The target is the Phage-Barnase-EndoU-ColicinE5/D-RelE like nuclease 2 domain-containing protein from Candidatus Pacearchaeota.

Target sequence: MVRGDIVFEVDDRNGKKIRLTKKQWRHITKYHRYMANYLEEIKETLIDPIRITDSLYDEKVRYHFTYLKHISHSKKYLLVAVRYLNGEGFVVTAYLEKNIK

Starting nanobody (VHH), numbered sequentially: QVQLQESGGGLVQAGGSLRLSCAASGRIEFGLVFGWYRQAPGKEREFVATITSDGTTEYADSVKGRFTISRDNAKNTVYLQMNSLKPEDTAVYYCAALHLPLEGGDLTEESSYDYWGQGTQVTVSS

A model of the two together, with the target as the first chain:
Amino acid sequence: MVRGDIVFEVDDRNGKKIRLTKKQWRHITKYHRYMANYLEEIKETLIDPIRITDSLYDEKVRYHFTYLKHISHSKKYLLVAVRYLNGEGFVVTAYLEKNIK
Amino acid sequence: QVQLQESGGGLVQAGGSLRLSCAASGRIEFGLVFGWYRQAPGKEREFVATITSDGTTEYADSVKGRFTISRDNAKNTVYLQMNSLKPEDTAVYYCAALHLPLEGGDLTEESSYDYWGQGTQVTVSS
């Protein structure tokens, strides 16, 4: 990964680095256009999620959640999916959901 | 393991309408993305429409303004409302789904989808 290709890098609660690449940010904002307004909330969700759940279909993926009580959107849970490889995480997607399952 | 079952196909006169349905069953997580594809005789399967779990849609240029994709998350069902049908729309229509788009994945590419239905025939007579 070239240095200029990263939107952000944060450490999660366990000290693992999680990165969002520019390529993946373009994908997220293409398919979830409103996410362009939530970049800081994505970072904060990775740093301090209210809940993390495992994916049933990809053992390397975990879903990170936070609740955004002040937004006007009807779905107030921000979901950030992270794929972990070799002790590091990469953001796969992000969008709003109405509940945590 | 997600199973997809299409319904609603049939024979219709040009200018008419049909509504296709696709019900998903099995183990379903957050964020199931649906797509519709079609394959006319002698042609490759082509993209028609896609809808994300939060309602973002994309359409092939050939169907924009005539077809509408929608979904009912409570029923894990996706719909394709097809209006102003033309003989060129004659094809087998396939429902497709995936749980998690991969990095760089294009939801108009059929290789992005993990699960496929058996298809439903739509025939538009002139």

All structures and binding effects here are model predictions, and experiments might show something different.

## D54E

Binder D54, in CDR2, hydrogen-bonds to target H32 and Y34 and rests against both rings. Applied to the starting design, which is the first reference, D54E is predicted to disfavor binding. The mutant cannot be placed reliably on the target. Glutamate keeps the charge but adds a methylene, which may push the carboxylate past its partners. D54 stays.

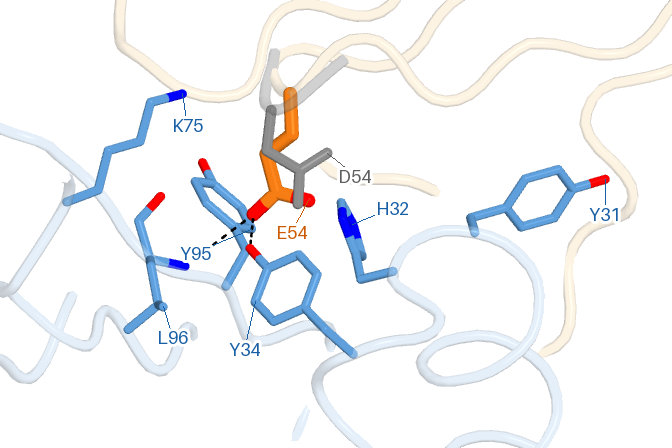
D54E near target H32 and Y34, with the old side chain in gray, the new one in orange and target residues in blue. Throughout, dashed lines are the polar contacts of just the one model drawn; a bond that most other predictions lack is treated as absent in the text.

## L107K

Let's talk about L107K, in CDR3, where the leucine lies against target Y31 and hydrogen-bonds to it through the backbone. The mutation badly hurts predicted binding, and no dependable pose emerges. A flexible, charged lysine is probably a poor substitute for a hydrophobic surface against the tyrosine ring. The reference keeps L107.

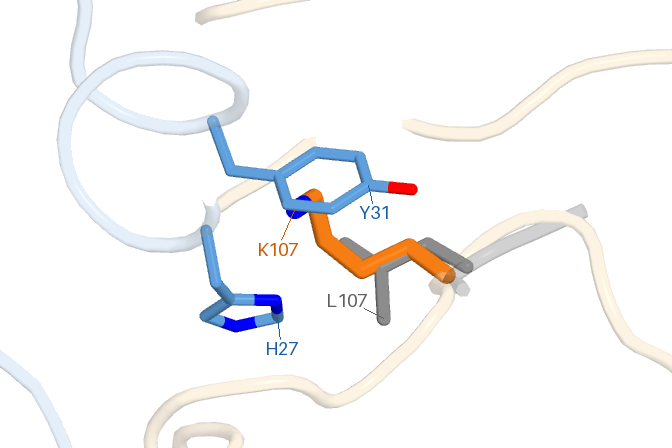
L107K overlaid on the earlier design's pose, with target H27 and Y31.

## P101G

Binder P101, in CDR3, sits against target H27. Compared with the reference, P101G has a positive computed effect on binding and is carried forward.

The pose shifts, leaving G101 just brushing target Y63, A81, V92, T93 and Y95. Binder F30 gains contact with target E97, binder L100 with target Y95, and binder L102 with target D58, while binder E29 loses its hydrogen bond to target S55. Removing the proline ring likely gives the loop the room and freedom to settle differently, with much of the benefit coming through its neighbors.

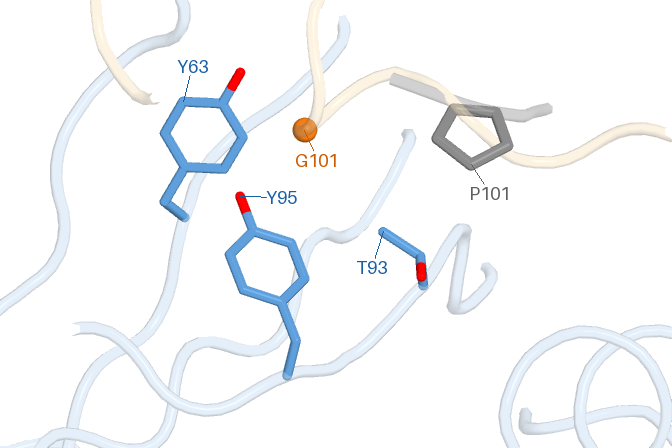
P101G with target Y63, T93 and Y95, the old binder overlaid on the new pose.

## D106F

In the new reference, CDR3 residue D106 only grazes target Y31. D106F is expected to weaken binding greatly, and the mutant has no well-defined placement. So light a contact does not explain the loss, though the aspartate may support the loop's shape in a way that a bulky aromatic cannot. The mutation is dropped.

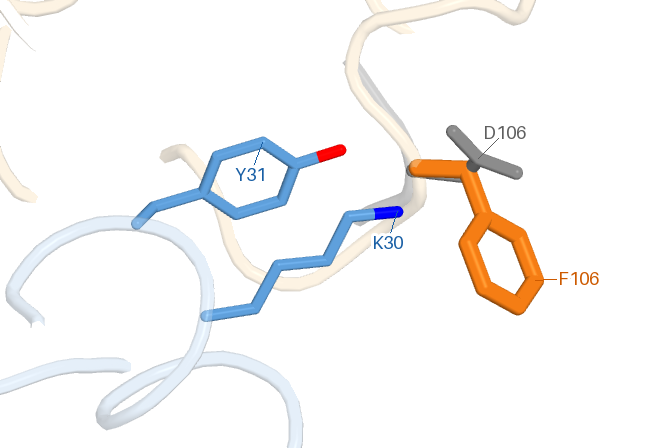
D106F overlaid on the earlier design's pose, with target K30 and Y31.

## L107G

Binder L107 meets target Y31 with both its side chain and its backbone. Applied to the reference, L107G strongly disfavors modelled binding and leaves the pose uncertain. Glycine could still offer the backbone hydrogen bond, but it has nothing to lay against the ring and it loosens the loop. Together with L107K, this suggests that the hydrophobic side chain matters. L107 is retained.

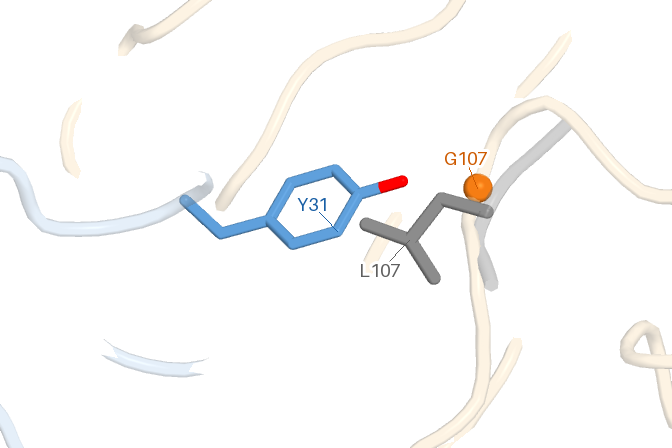
L107G beside target Y31.

## D106T

Next is D106T, which puts a small, neutral polar residue where the binder's aspartate skims target Y31. It sharply hurts predicted binding, with no reliable complex to inspect. Since threonine and phenylalanine both lose, bulk alone is an unlikely cause. Aspartate's charge or backbone preferences may matter, but the contacts do not settle this. D106 stays.

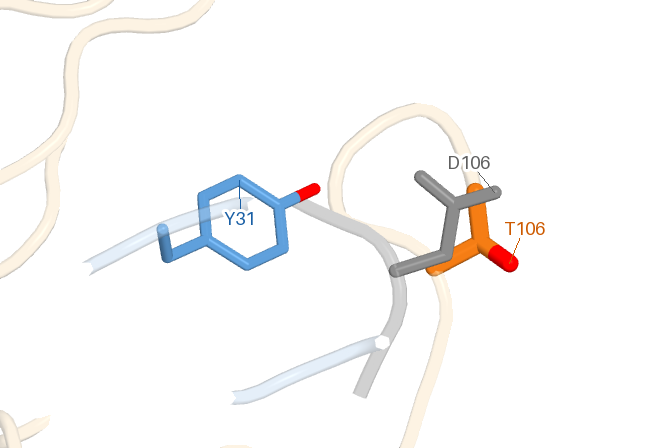
D106T beside target Y31.

## D114L

Binder D114, near the end of CDR3, has no lasting contact with the target. Computed against the reference, D114L comes out positive for binding and joins P101G in the new reference. The leucine makes no stable target contact either, so the interface offers no explanation. An indirect effect on loop conformation or overall charge is possible.

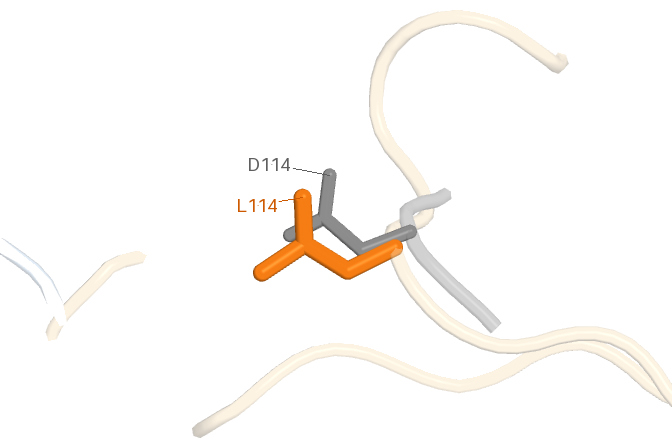
D114L, with no target residue close enough to be drawn.

## E103R

In the reference, CDR3 residue E103 hydrogen-bonds through its side chain to target H27, H32 and T93, and presses against T93. Its backbone also bonds to H27. E103R is expected to weaken binding severely, and the model cannot settle on a pose. Arginine may be too large for this site, and its positive charge may sit poorly between the histidines. The reference is unchanged.

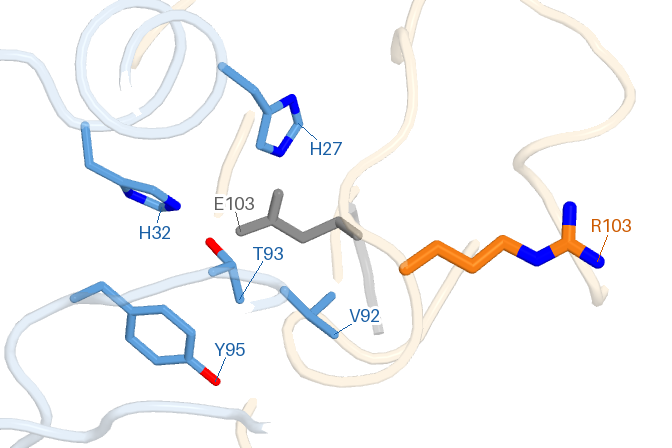
E103R among target H27, H32, V92, T93 and Y95.

## T52S

Binder T52, in CDR2, leans on target Y31. Applied to the reference, T52S is roughly binding-neutral in the prediction. Lacking threonine's methyl group, serine makes only glancing contact with the ring, and binder T56 loses its hydrogen bond to the backbone of target Y31. These particular contacts apparently contribute little. With no clear gain, T52 is kept.

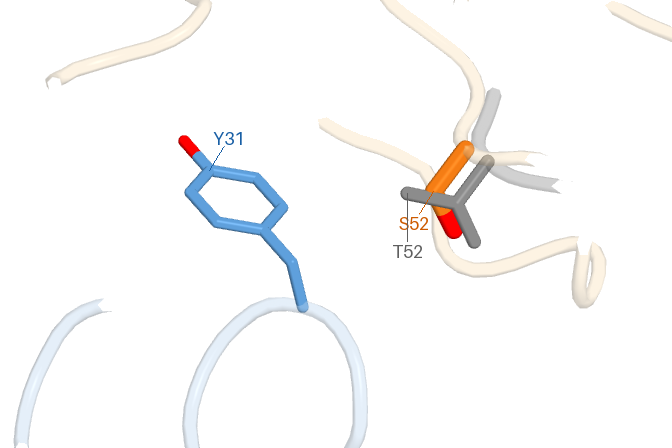
T52S beside target Y31.

## G101F

Consider G101F, at a binder glycine whose backbone now hydrogen-bonds to target Y95. It greatly hurts predicted binding, and no trustworthy pose results. The loop probably runs too close to the target's strands to admit a phenyl ring. Glycine's advantage over both proline and phenylalanine points to a need for small size, backbone freedom or both. G101 remains.

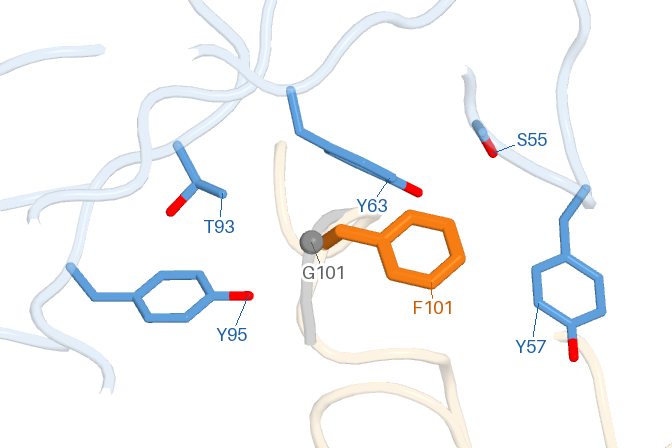
G101F with target S55, Y57, Y63, T93 and Y95.

## E29L

Binder E29, in CDR1, nestles against target L56, Y57 and Y63. Relative to the reference, the computed outcome of E29L is strongly negative, and the mutant's position on the target is unresolved. Although these neighbors look suitable for leucine, they also offer hydroxyl and backbone groups, some of which glutamate bonds to in the starting design. The site likely prefers a side chain with a polar tip. E29 stays.

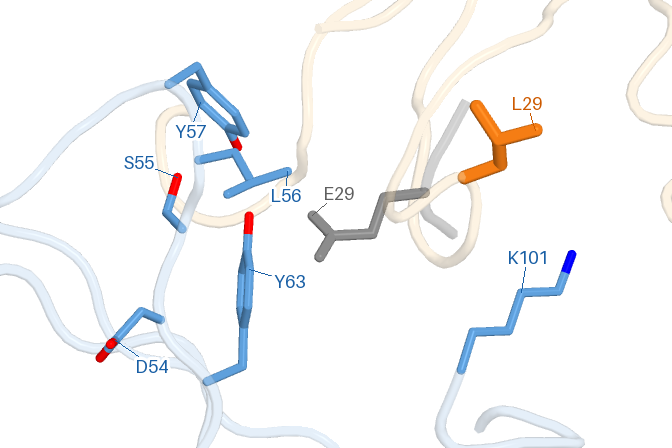
E29L with target S55, L56, Y57 and Y63.

## E103A

The side chain of binder E103 bonds to target H27, H32 and T93, and E103A trims it to a methyl group. The mutation is expected to improve binding greatly, and the mutant becomes the reference.

A103 keeps only the backbone hydrogen bond to target H27. In CDR1, E29 regains its bond to target S55. Binder F30 adds a backbone bond to target Y95 and trades contact with target E97 and K101 for target I100. Fitting a large, charged group here may cost more in crowding and lost hydration than its hydrogen bonds repay, which would also account for E103R.

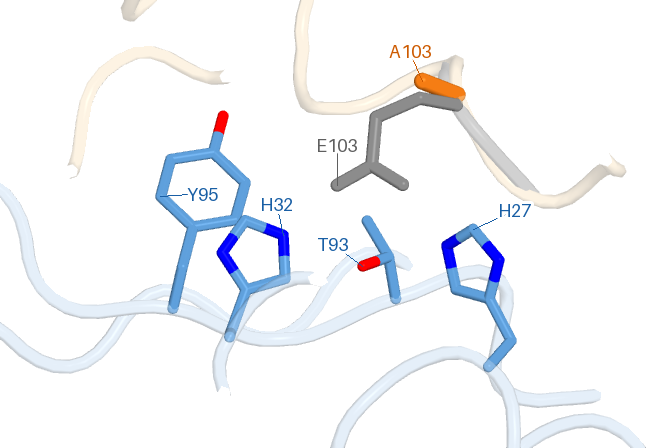
E103A among target H27, H32, T93 and Y95.

## L102F

Binder L102, in CDR3, fits against target D58 and V61. Applied to the reference, L102F heavily disfavors predicted binding, and no convincing complex forms in the model. Both side chains are hydrophobic, so shape is the likelier problem: a broad, rigid ring may not fit where leucine does. L102 is retained.

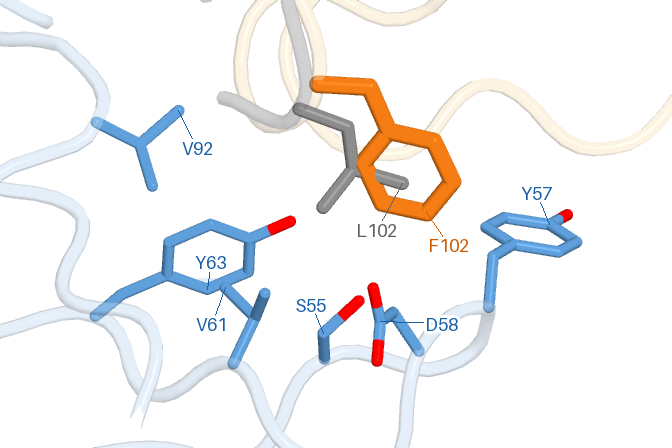
L102F with target Y57, D58, V61 and Y63.

## G104N

Let's turn to G104N, at a CDR3 glycine whose backbone hydrogen-bonds to target Q24 and H27. It hurts modelled binding. N104 keeps the bond to Q24 and reaches target V92, but the bond to H27 is gone. Adding a side chain probably disturbs the backbone geometry by more than the new contact is worth. G104 stays.

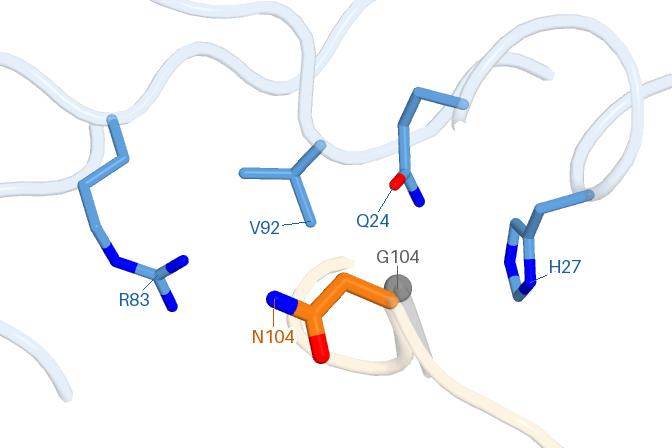
G104N with target Q24, H27, R83 and V92.

## L100Q

Binder L100, in CDR3, lies against the rings of target H32 and Y95. Computed against the reference, L100Q is negative for binding and is not kept.

Glutamine still touches Y95 and forms a hydrogen bond to H32. However, binder F30 loses its backbone bond to target Y95 and swaps target I100 for K101, while binder D54 no longer rests on target Y34. Leucine's nonpolar bulk seems to seat the surrounding loops better than the added polar bond does.

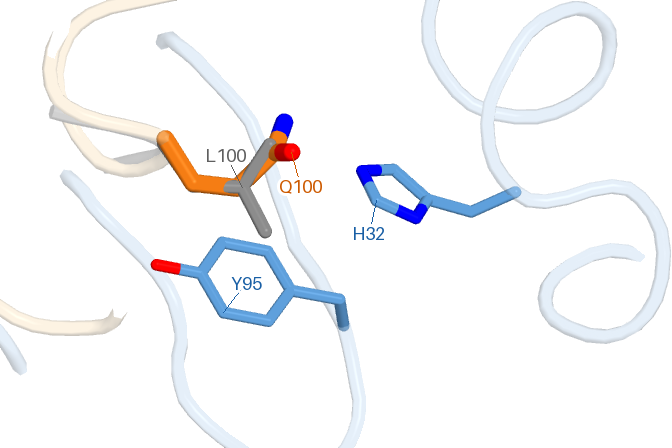
L100Q with target H32 and Y95.

## A103T

Binder A103 engages the target only through a backbone hydrogen bond to H27. A103T is expected to weaken binding greatly. That bond survives, but neighboring G104 loses its own bond to target H27. Binder F30 again gives up target Y95 and I100 and contacts target K101 instead. Even a modest branched side chain appears to unsettle the loop, in line with alanine's advantage over glutamate and arginine. A103 is kept.

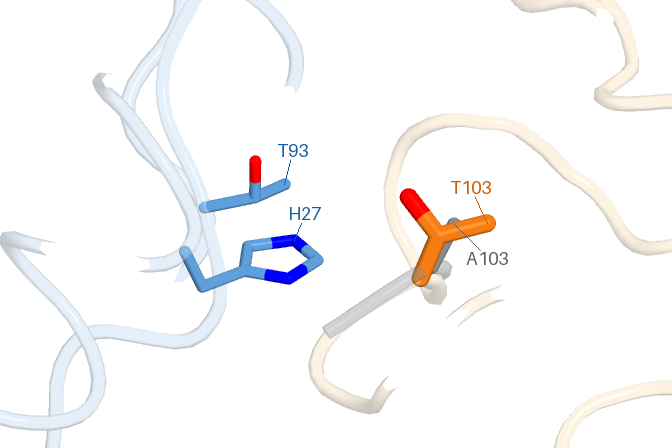
A103T with target H27 and T93.

## The resulting design

The best design carries P101G, E103A and D114L. It is predicted to bind far better than the starting nanobody, and its interface is modelled with confidence.

Final sequence: QVQLQESGGGLVQAGGSLRLSCAASGRIEFGLVFGWYRQAPGKEREFVATITSDGTTEYADSVKGRFTISRDNAKNTVYLQMNSLKPEDTAVYYCAALHLGLAGGDLTEESSYLYWGQGTQVTVSS

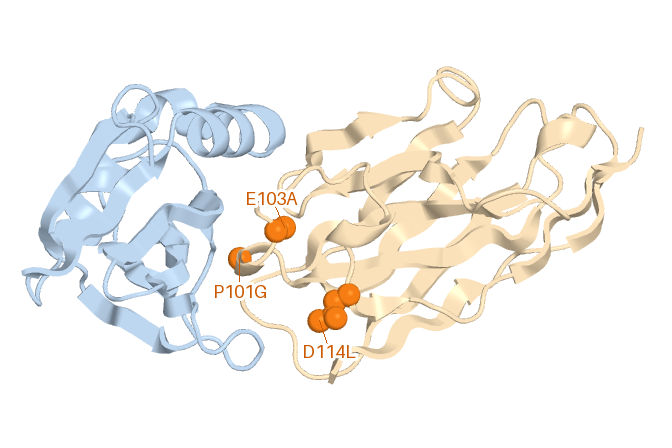
The whole final complex, with the target in pale blue, the binder in pale orange and the side chains changed by P101G, E103A and D114L as orange spheres.

## What this target wants from a binder

The predictions favor a CDR3 that approaches closely and bonds through its backbone. Binder G101 bonds to target Y95, and the binder stretch A103, G104 and G105 bonds to target H27, with G104 also reaching target Q24. Glycine is preferred at 101 and 104, and alanine at 103. Every larger residue tried at these positions fares worse, even when it makes extra contacts.

Around this stretch, the predictions favor leucines: binder L100 against target H32 and Y95, L102 against target D58 and V61, and L107 against target Y31. The changes to avoid are a polar amide at 100, an aromatic ring at 102, and a charged or missing side chain at 107.

The predictions also favor keeping the acidic binder residues E29, by target S55 and Y63, D54, by target H32 and Y34, and D106, by target Y31. At 54, even lengthening the acid is unfavorable. Binder F30 covers target Y63, F65, L79 and I100, though no mutant tests its importance. Binder position 52 accepts serine or threonine, and leucine is favored over aspartate at 114 for reasons the contacts do not reveal.